# Mutating a nanobody against a HicA-like toxin

The target was the HicA-like toxin of a Chromatiaceae HicAB toxin-antitoxin system: MMVSTNPDVRALVRWALKQYPWLCLEPGSKHWRLRSERSQDFTPIPVSPSEFKVVKQLRAQIRRLAQQGRGLIDSKRR

The starting nanobody was: QVQLVESGGGLVQAGGSLRLSCAASGFSLGYSNMHWYRQAPGKEREWVAAINWRIGITHYADSVKGRFTISRDNAKNTVYLQMNSLKPEDTAVYYCNVALPNPSGRAEQYWGQGTQVTVSA

The two are predicted to dock like this:
Amino acid sequence: MMVSTNPDVRALVRWALKQYPWLCLEPGSKHWRLRSERSQDFTPIPVSPSEFKVVKQLRAQIRRLAQQGRGLIDSKRR
Amino acid sequence: QVQLVESGGGLVQAGGSLRLSCAASGFSLGYSNMHWYRQAPGKEREWVAAINWRIGITHYADSVKGRFTISRDNAKNTVYLQMNSLKPEDTAVYYCNVALPNPSGRAEQYWGQGTQVTVSA
């Protein structure tokens, strides 16, 4: 799966999908996005980041995204 | 129109096995996760397992690790839950679930009708 030309970004995305069963990938208009099934938020995935600190910033964004909400979204619908 | 249809539930003795199926139609699965949940009488619905459709990464609740296996058949748009070493506490209605983006970009949940699993002592 190639969502970025940067191998560190690809590894981080795969790690995130392994860690959080409520995260998924979806296509956006210009970028792939990591979306949380627990919230209405997502984070776009940079295709070709030019700075090394972008990977660190993305990791923080993913952790915030994954920790939003209370777990199961469906509890409001029952 | 999104449809999820569970099957394979039934009555089984403790220590036995069952395989549940969830047939999906009416949507593109892509990189979405398909989930199994269960709900026992008098309890809140509890997450059991998930599989990422395209990537195949699997996840399990601690209470079922080592006993349950989630898998998929891409050609049939079907997700399976193989349940081994069943215990009376696994008794529940089992539901499959997917969350899909709607046109506004928000996640919308879809559920099947559920299939009853009863494990007798």

Numbering runs sequentially along each chain. All structures and outcomes here were computed for the binding interface, not measured.

The site included a helix carrying target L17 and K18, strands carrying L23, L25, W32 and R35, and loops carrying M1, P21, E37 and Q40. Each mutant was built on, and compared with, the best design so far, called the incumbent.

## Y31→H and I55→F

Computed binding went down with Y31→H in CDR1 and I55→F in CDR2. Binder Y31 had packed against target M1, L25 and W32, and I55 against M1. The mutant had no reliable pose, but polar histidine and bulky phenylalanine may have fitted this hydrophobic patch poorly.

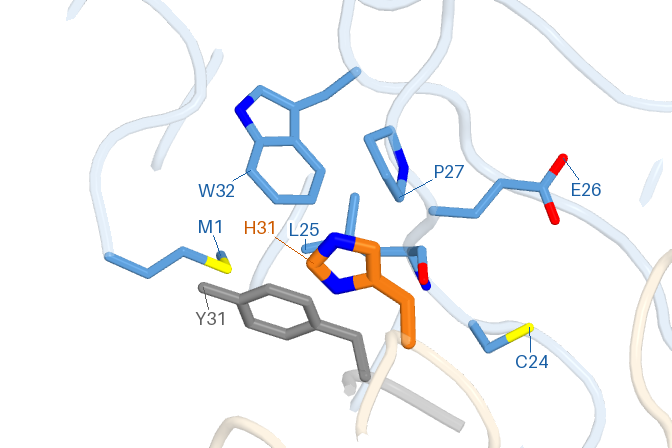
Y31→H laid onto the earlier pose near target M1, L25 and W32, with the old side chain gray, the new orange and target residues blue. The close-ups each come from a single predicted structure, whose polar contacts are dashed; some don't hold up in repeat predictions, and the text doesn't count them.

## I57→D and P101→E

Pairing I57→D in CDR2 with P101→E in CDR3 gave a predicted loss. Binder I57 had rested on target L17 and K18, while P101 only grazed E26 and R35. Placement became uncertain, perhaps because aspartate could not replace the nonpolar packing.

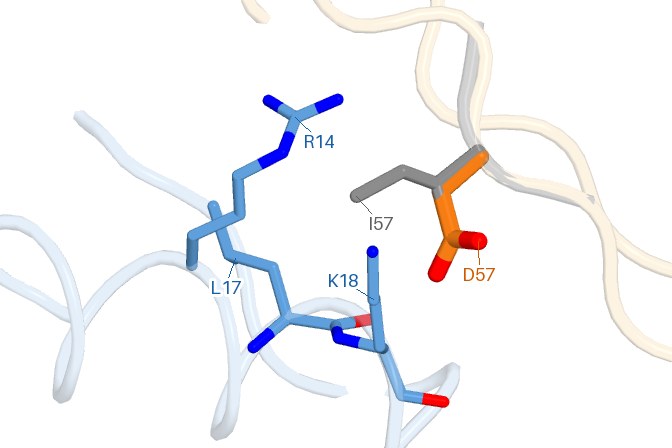
I57→D laid onto the earlier pose near target L17 and K18.

## H35→N and R106→Q

H35→N in CDR1 with R106→Q in CDR3 was expected to hurt. Binder H35 had hydrogen-bonded to target E37, and R106 had packed on Q40. The shorter replacements might not have reached these partners, though no dependable pose emerged.

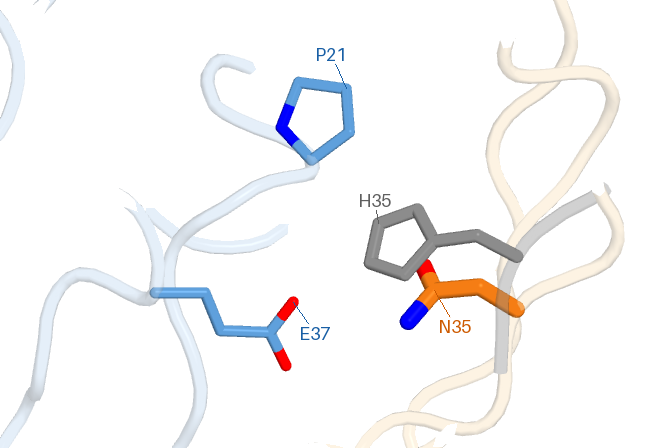
H35→N beside target P21 and E37.

## I55→P and A99→V

The mutant carrying I55→P and, in CDR3, A99→V was less likely to bind, by the model. The original residues had touched target M1 and E37, respectively. The complex was too uncertain to interpret, although proline could have distorted CDR2.

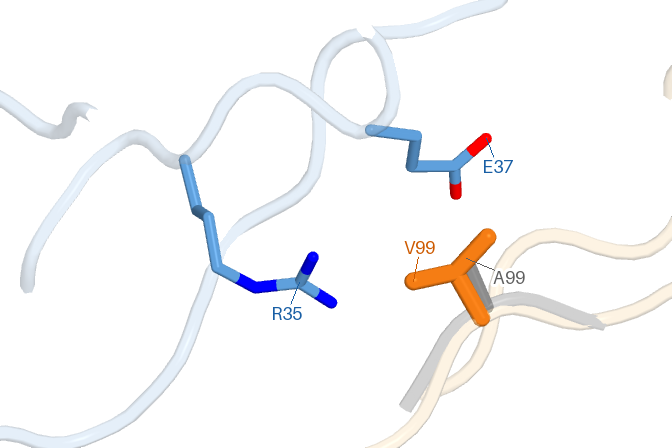
A99→V laid onto the earlier pose near target R35 and E37.

## R54→G and A99→V

Computed binding went up with R54→G in CDR2 and A99→V, making this the incumbent. Binder position 54 had no persistent contact either way, and valine packed on target E37 as alanine had, so the contacts left the gain unexplained. Valine's acceptance here suggested that proline had caused the previous loss.

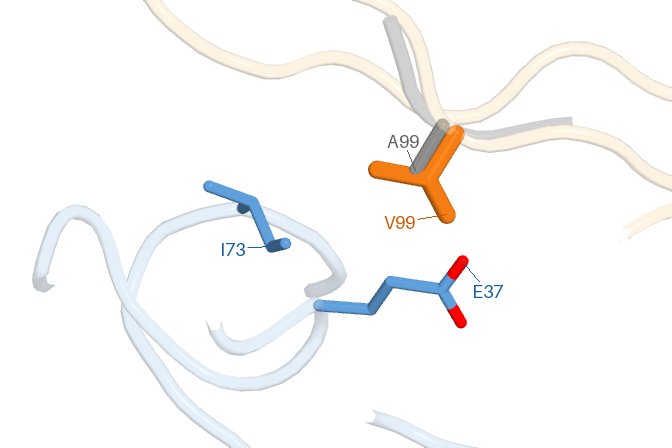
A99→V beside target E37 and I73.

## N33→R and I57→L

A large predicted loss followed N33→R in CDR1 and I57→L. Binder N33 had hydrogen-bonded to target E37 and the backbone of P21 and L23. No trustworthy pose remained. Arginine was probably too long for that network, although leucine might also have disturbed packing on the target helix.

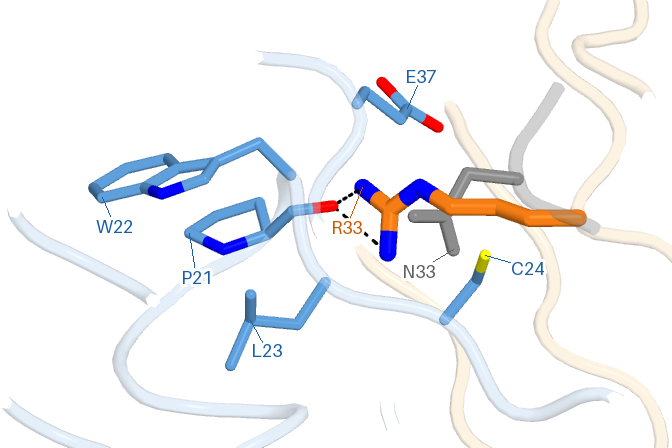
N33→R beside target P21, L23 and E37.

## Y31→L and N52→F

Y31→L with N52→F in CDR2 sent computed binding sharply down. Binder N52 had brushed target L17, L23 and C24. The model could not settle on a placement; phenylalanine may have crowded that spot while leucine removed the ring against target W32.

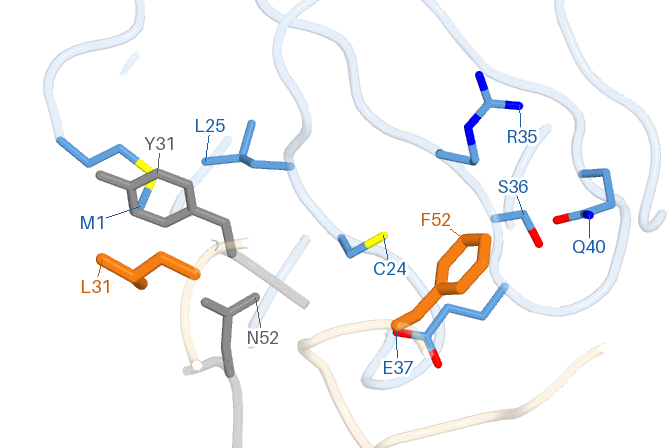
Y31→L and N52→F near target M1, C24 and L25.

## I57→T and V99→D

I57→T and V99→D were expected to hurt badly. The mutant could not be positioned confidently. Threonine offered less nonpolar surface to target L17 and K18, and aspartate would probably have been repelled by target E37, where valine had packed.

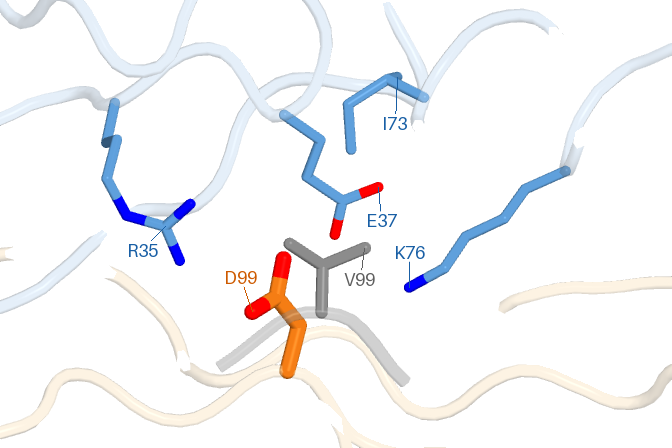
V99→D near target R35 and E37.

## Y31→K and A107→F

With Y31→K and, in CDR3, A107→F, the model made binding much less likely. The backbone of binder A107 had hydrogen-bonded to target Q40. No credible pose survived, possibly because lysine brought charge to the hydrophobic patch or phenylalanine was too bulky.

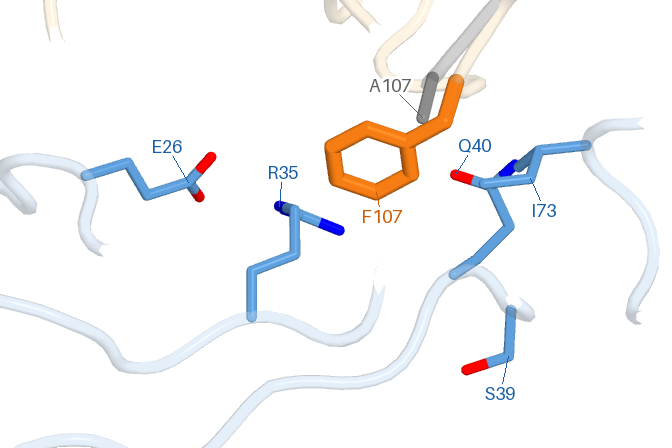
A107→F laid onto the earlier pose near target R35, Q40 and I73.

## G105→D and R106→S

The CDR3 mutations G105→D and R106→S produced a predicted loss. Where glycine had skimmed target Q40, aspartate formed a salt bridge with target R33 and a backbone hydrogen bond to R35. Serine, however, gave up most of arginine's packing on Q40. That, or the loss of glycine's flexibility, may have outweighed the new bonds.

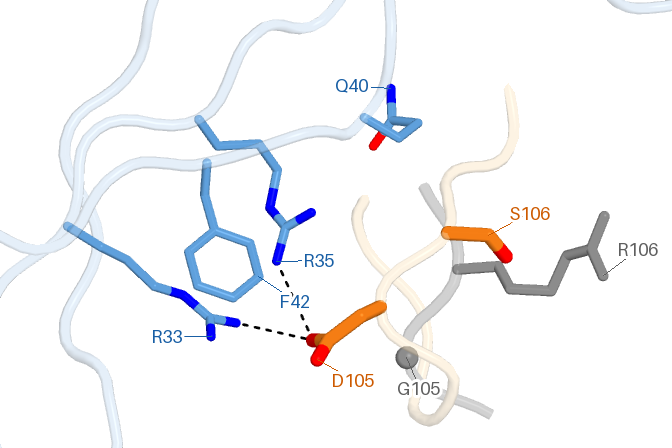
G105→D and R106→S beside target R33, R35 and Q40.

## P101→R and Q109→N

P101→R and Q109→N, both in CDR3, gave a predicted gain and were carried forward. Proline had lacked a steady partner; arginine packed on target R35, despite their like charges, and hydrogen-bonded to the backbone of S36 and S39. This plausibly offset several losses: binder 109 released target D74, N33 stopped packing on target E37, and A107 lost its bond to target Q40.

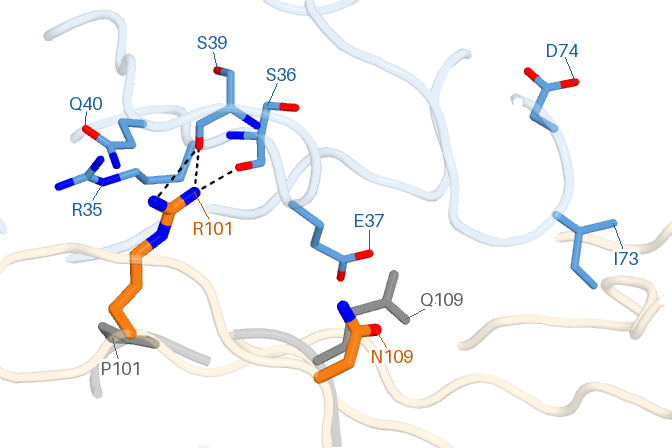
P101→R and Q109→N near target R35, S36, S39 and D74.

## Y31→I and R106→S

Computed binding fell steeply with Y31→I and R106→S. Isoleucine packed on target P27 instead of M1, L25 and W32, and binder I55 picked up target L17. Position 106 only grazed target Q40 before and after, so the missing aromatic ring was the likelier cause.

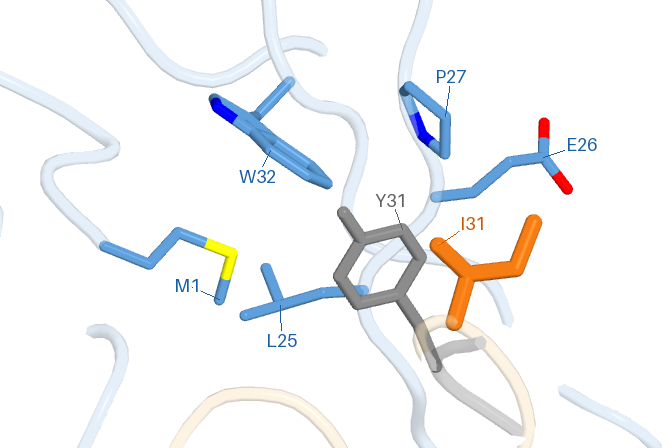
Y31→I near target M1, L25, P27 and W32.

## N52→T and R101→H

Combining N52→T with R101→H brought a large predicted loss and an unresolved pose. Binder N52 had lightly touched target L23 and C24. Histidine probably lacked arginine's reach to the backbone of target S36 and S39, though threonine's branching could also have mattered.

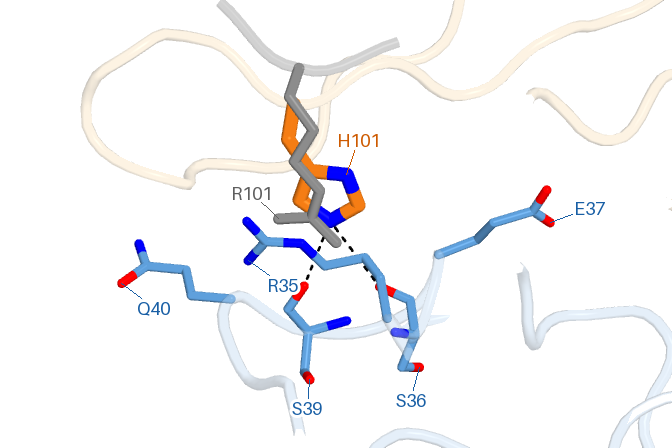
R101→H near target R35, S36 and S39.

## A107→L and E108→R

A107→L and E108→R in CDR3 were expected to help, and this mutant became the incumbent. Alanine had merely brushed target E37; leucine packed on R35, Q40 and I73 and restored the backbone bond to Q40, apparently filling spare room. Position 108, previously unengaged, now grazed target D74.

Binder R101 traded its contacts with target R35 and S36 for a salt bridge with E26. Binder V99 gained a backbone hydrogen bond to target R35, and N33 again packed on target E37.

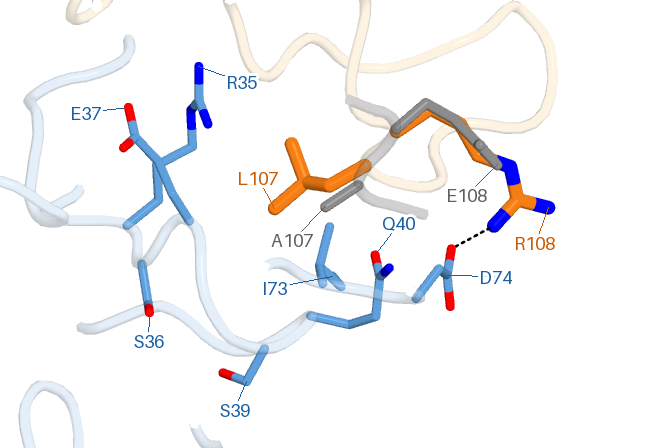
A107→L and E108→R near target R35, Q40, I73 and D74.

## I55→T and R108→Y

By the model, I55→T with R108→Y made binding less likely. The smaller, polar threonine kept only a glancing contact with target M1, and tyrosine left target D74. Binder Y31 and W47 gained packing, but apparently too little to repay the loss of R101's salt bridge and V99's backbone bond.

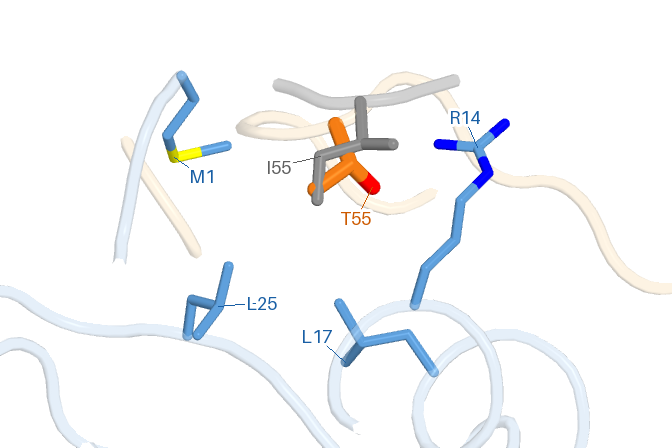
I55→T near target M1, L17 and L25.

## Y31→F and P103→S

Y31→F with P103→S in CDR3 left computed binding essentially unchanged, and the incumbent stayed. Phenylalanine kept the packing on target M1, L25 and W32, suggesting that tyrosine's hydroxyl was dispensable. Neither residue at binder position 103 engaged the target.

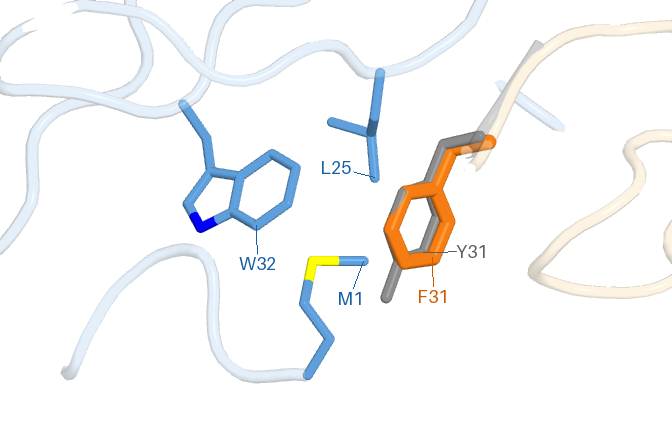
Y31→F beside target M1, L25 and W32.

## Y31→F and N109→L

Y31→F with N109→L caused a large predicted loss. Leucine packed on target L72, which asparagine had only grazed, but the pose shifted. Binder F31 exchanged target L25 for P27, framework Y37 lost target L72, and V99 lost its backbone bond. Since F31 had just been tolerated, leucine was the main suspect.

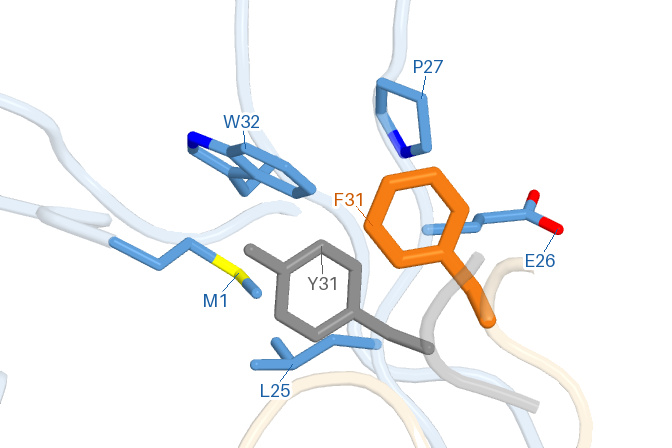
Y31→F near target M1, L25, P27 and W32.

## Y31→I and N33→R

Y31→I and N33→R drove computed binding far down. Isoleucine made only faint contact with target L25 and P27. Arginine packed on target P21, C24 and E37 and kept the hydrogen bond to P21, but lost those to L23 and E37. Opposite charge apparently could not substitute for asparagine's geometry.

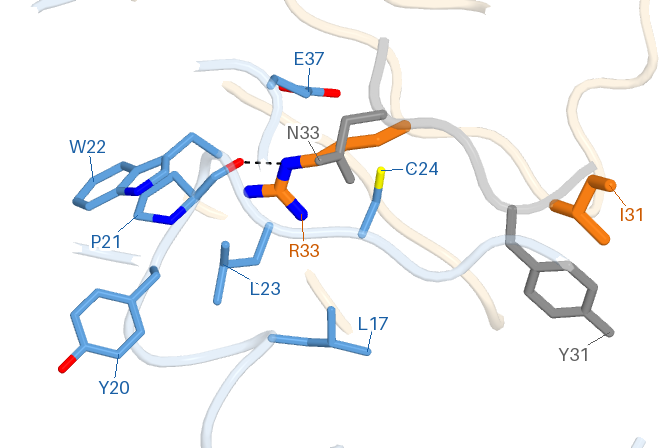
Y31→I and N33→R near target P21, L23, C24 and E37.

## The final design

The best design carried R54→G, A99→V, P101→R, A107→L, E108→R and Q109→N: QVQLVESGGGLVQAGGSLRLSCAASGFSLGYSNMHWYRQAPGKEREWVAAINWGIGITHYADSVKGRFTISRDNAKNTVYLQMNSLKPEDTAVYYCNVVLRNPSGRLRNYWGQGTQVTVSA

Its interface was modelled confidently, and its predicted binding was far better than the starting nanobody's.

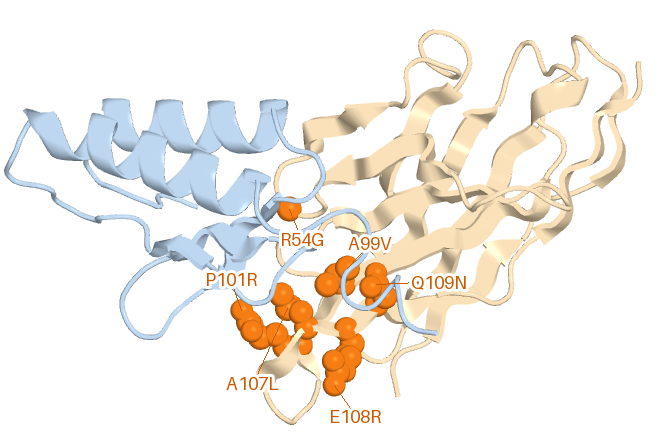
The final complex, with the target pale blue, the binder pale orange and mutated side chains as orange spheres.

## What this target wants

Because mutations came in pairs, preferences at single positions were inferences. The predictions favored an aromatic ring, tyrosine or phenylalanine, at binder position 31 against target M1, L25 and W32. They favored compact hydrogen-bond donors, binder N33 and H35, facing target E37, and isoleucines at 55 and 57 against target M1 and the helix. Binder H59 and framework Y37, W47 and W111 also supported the interface but were never varied.

In CDR3, the predictions favored a small nonpolar residue at 99 against target E37, a long basic one at 101 reaching target E26, and leucine at 107 among target R35, Q40 and I73, with binder R106 retained against Q40. They argued against non-aromatic residues at 31, arginine at 33, proline at 55, aspartate at 57 or 99, and leucine at 109, and against gaining a contact at the cost of the existing pose.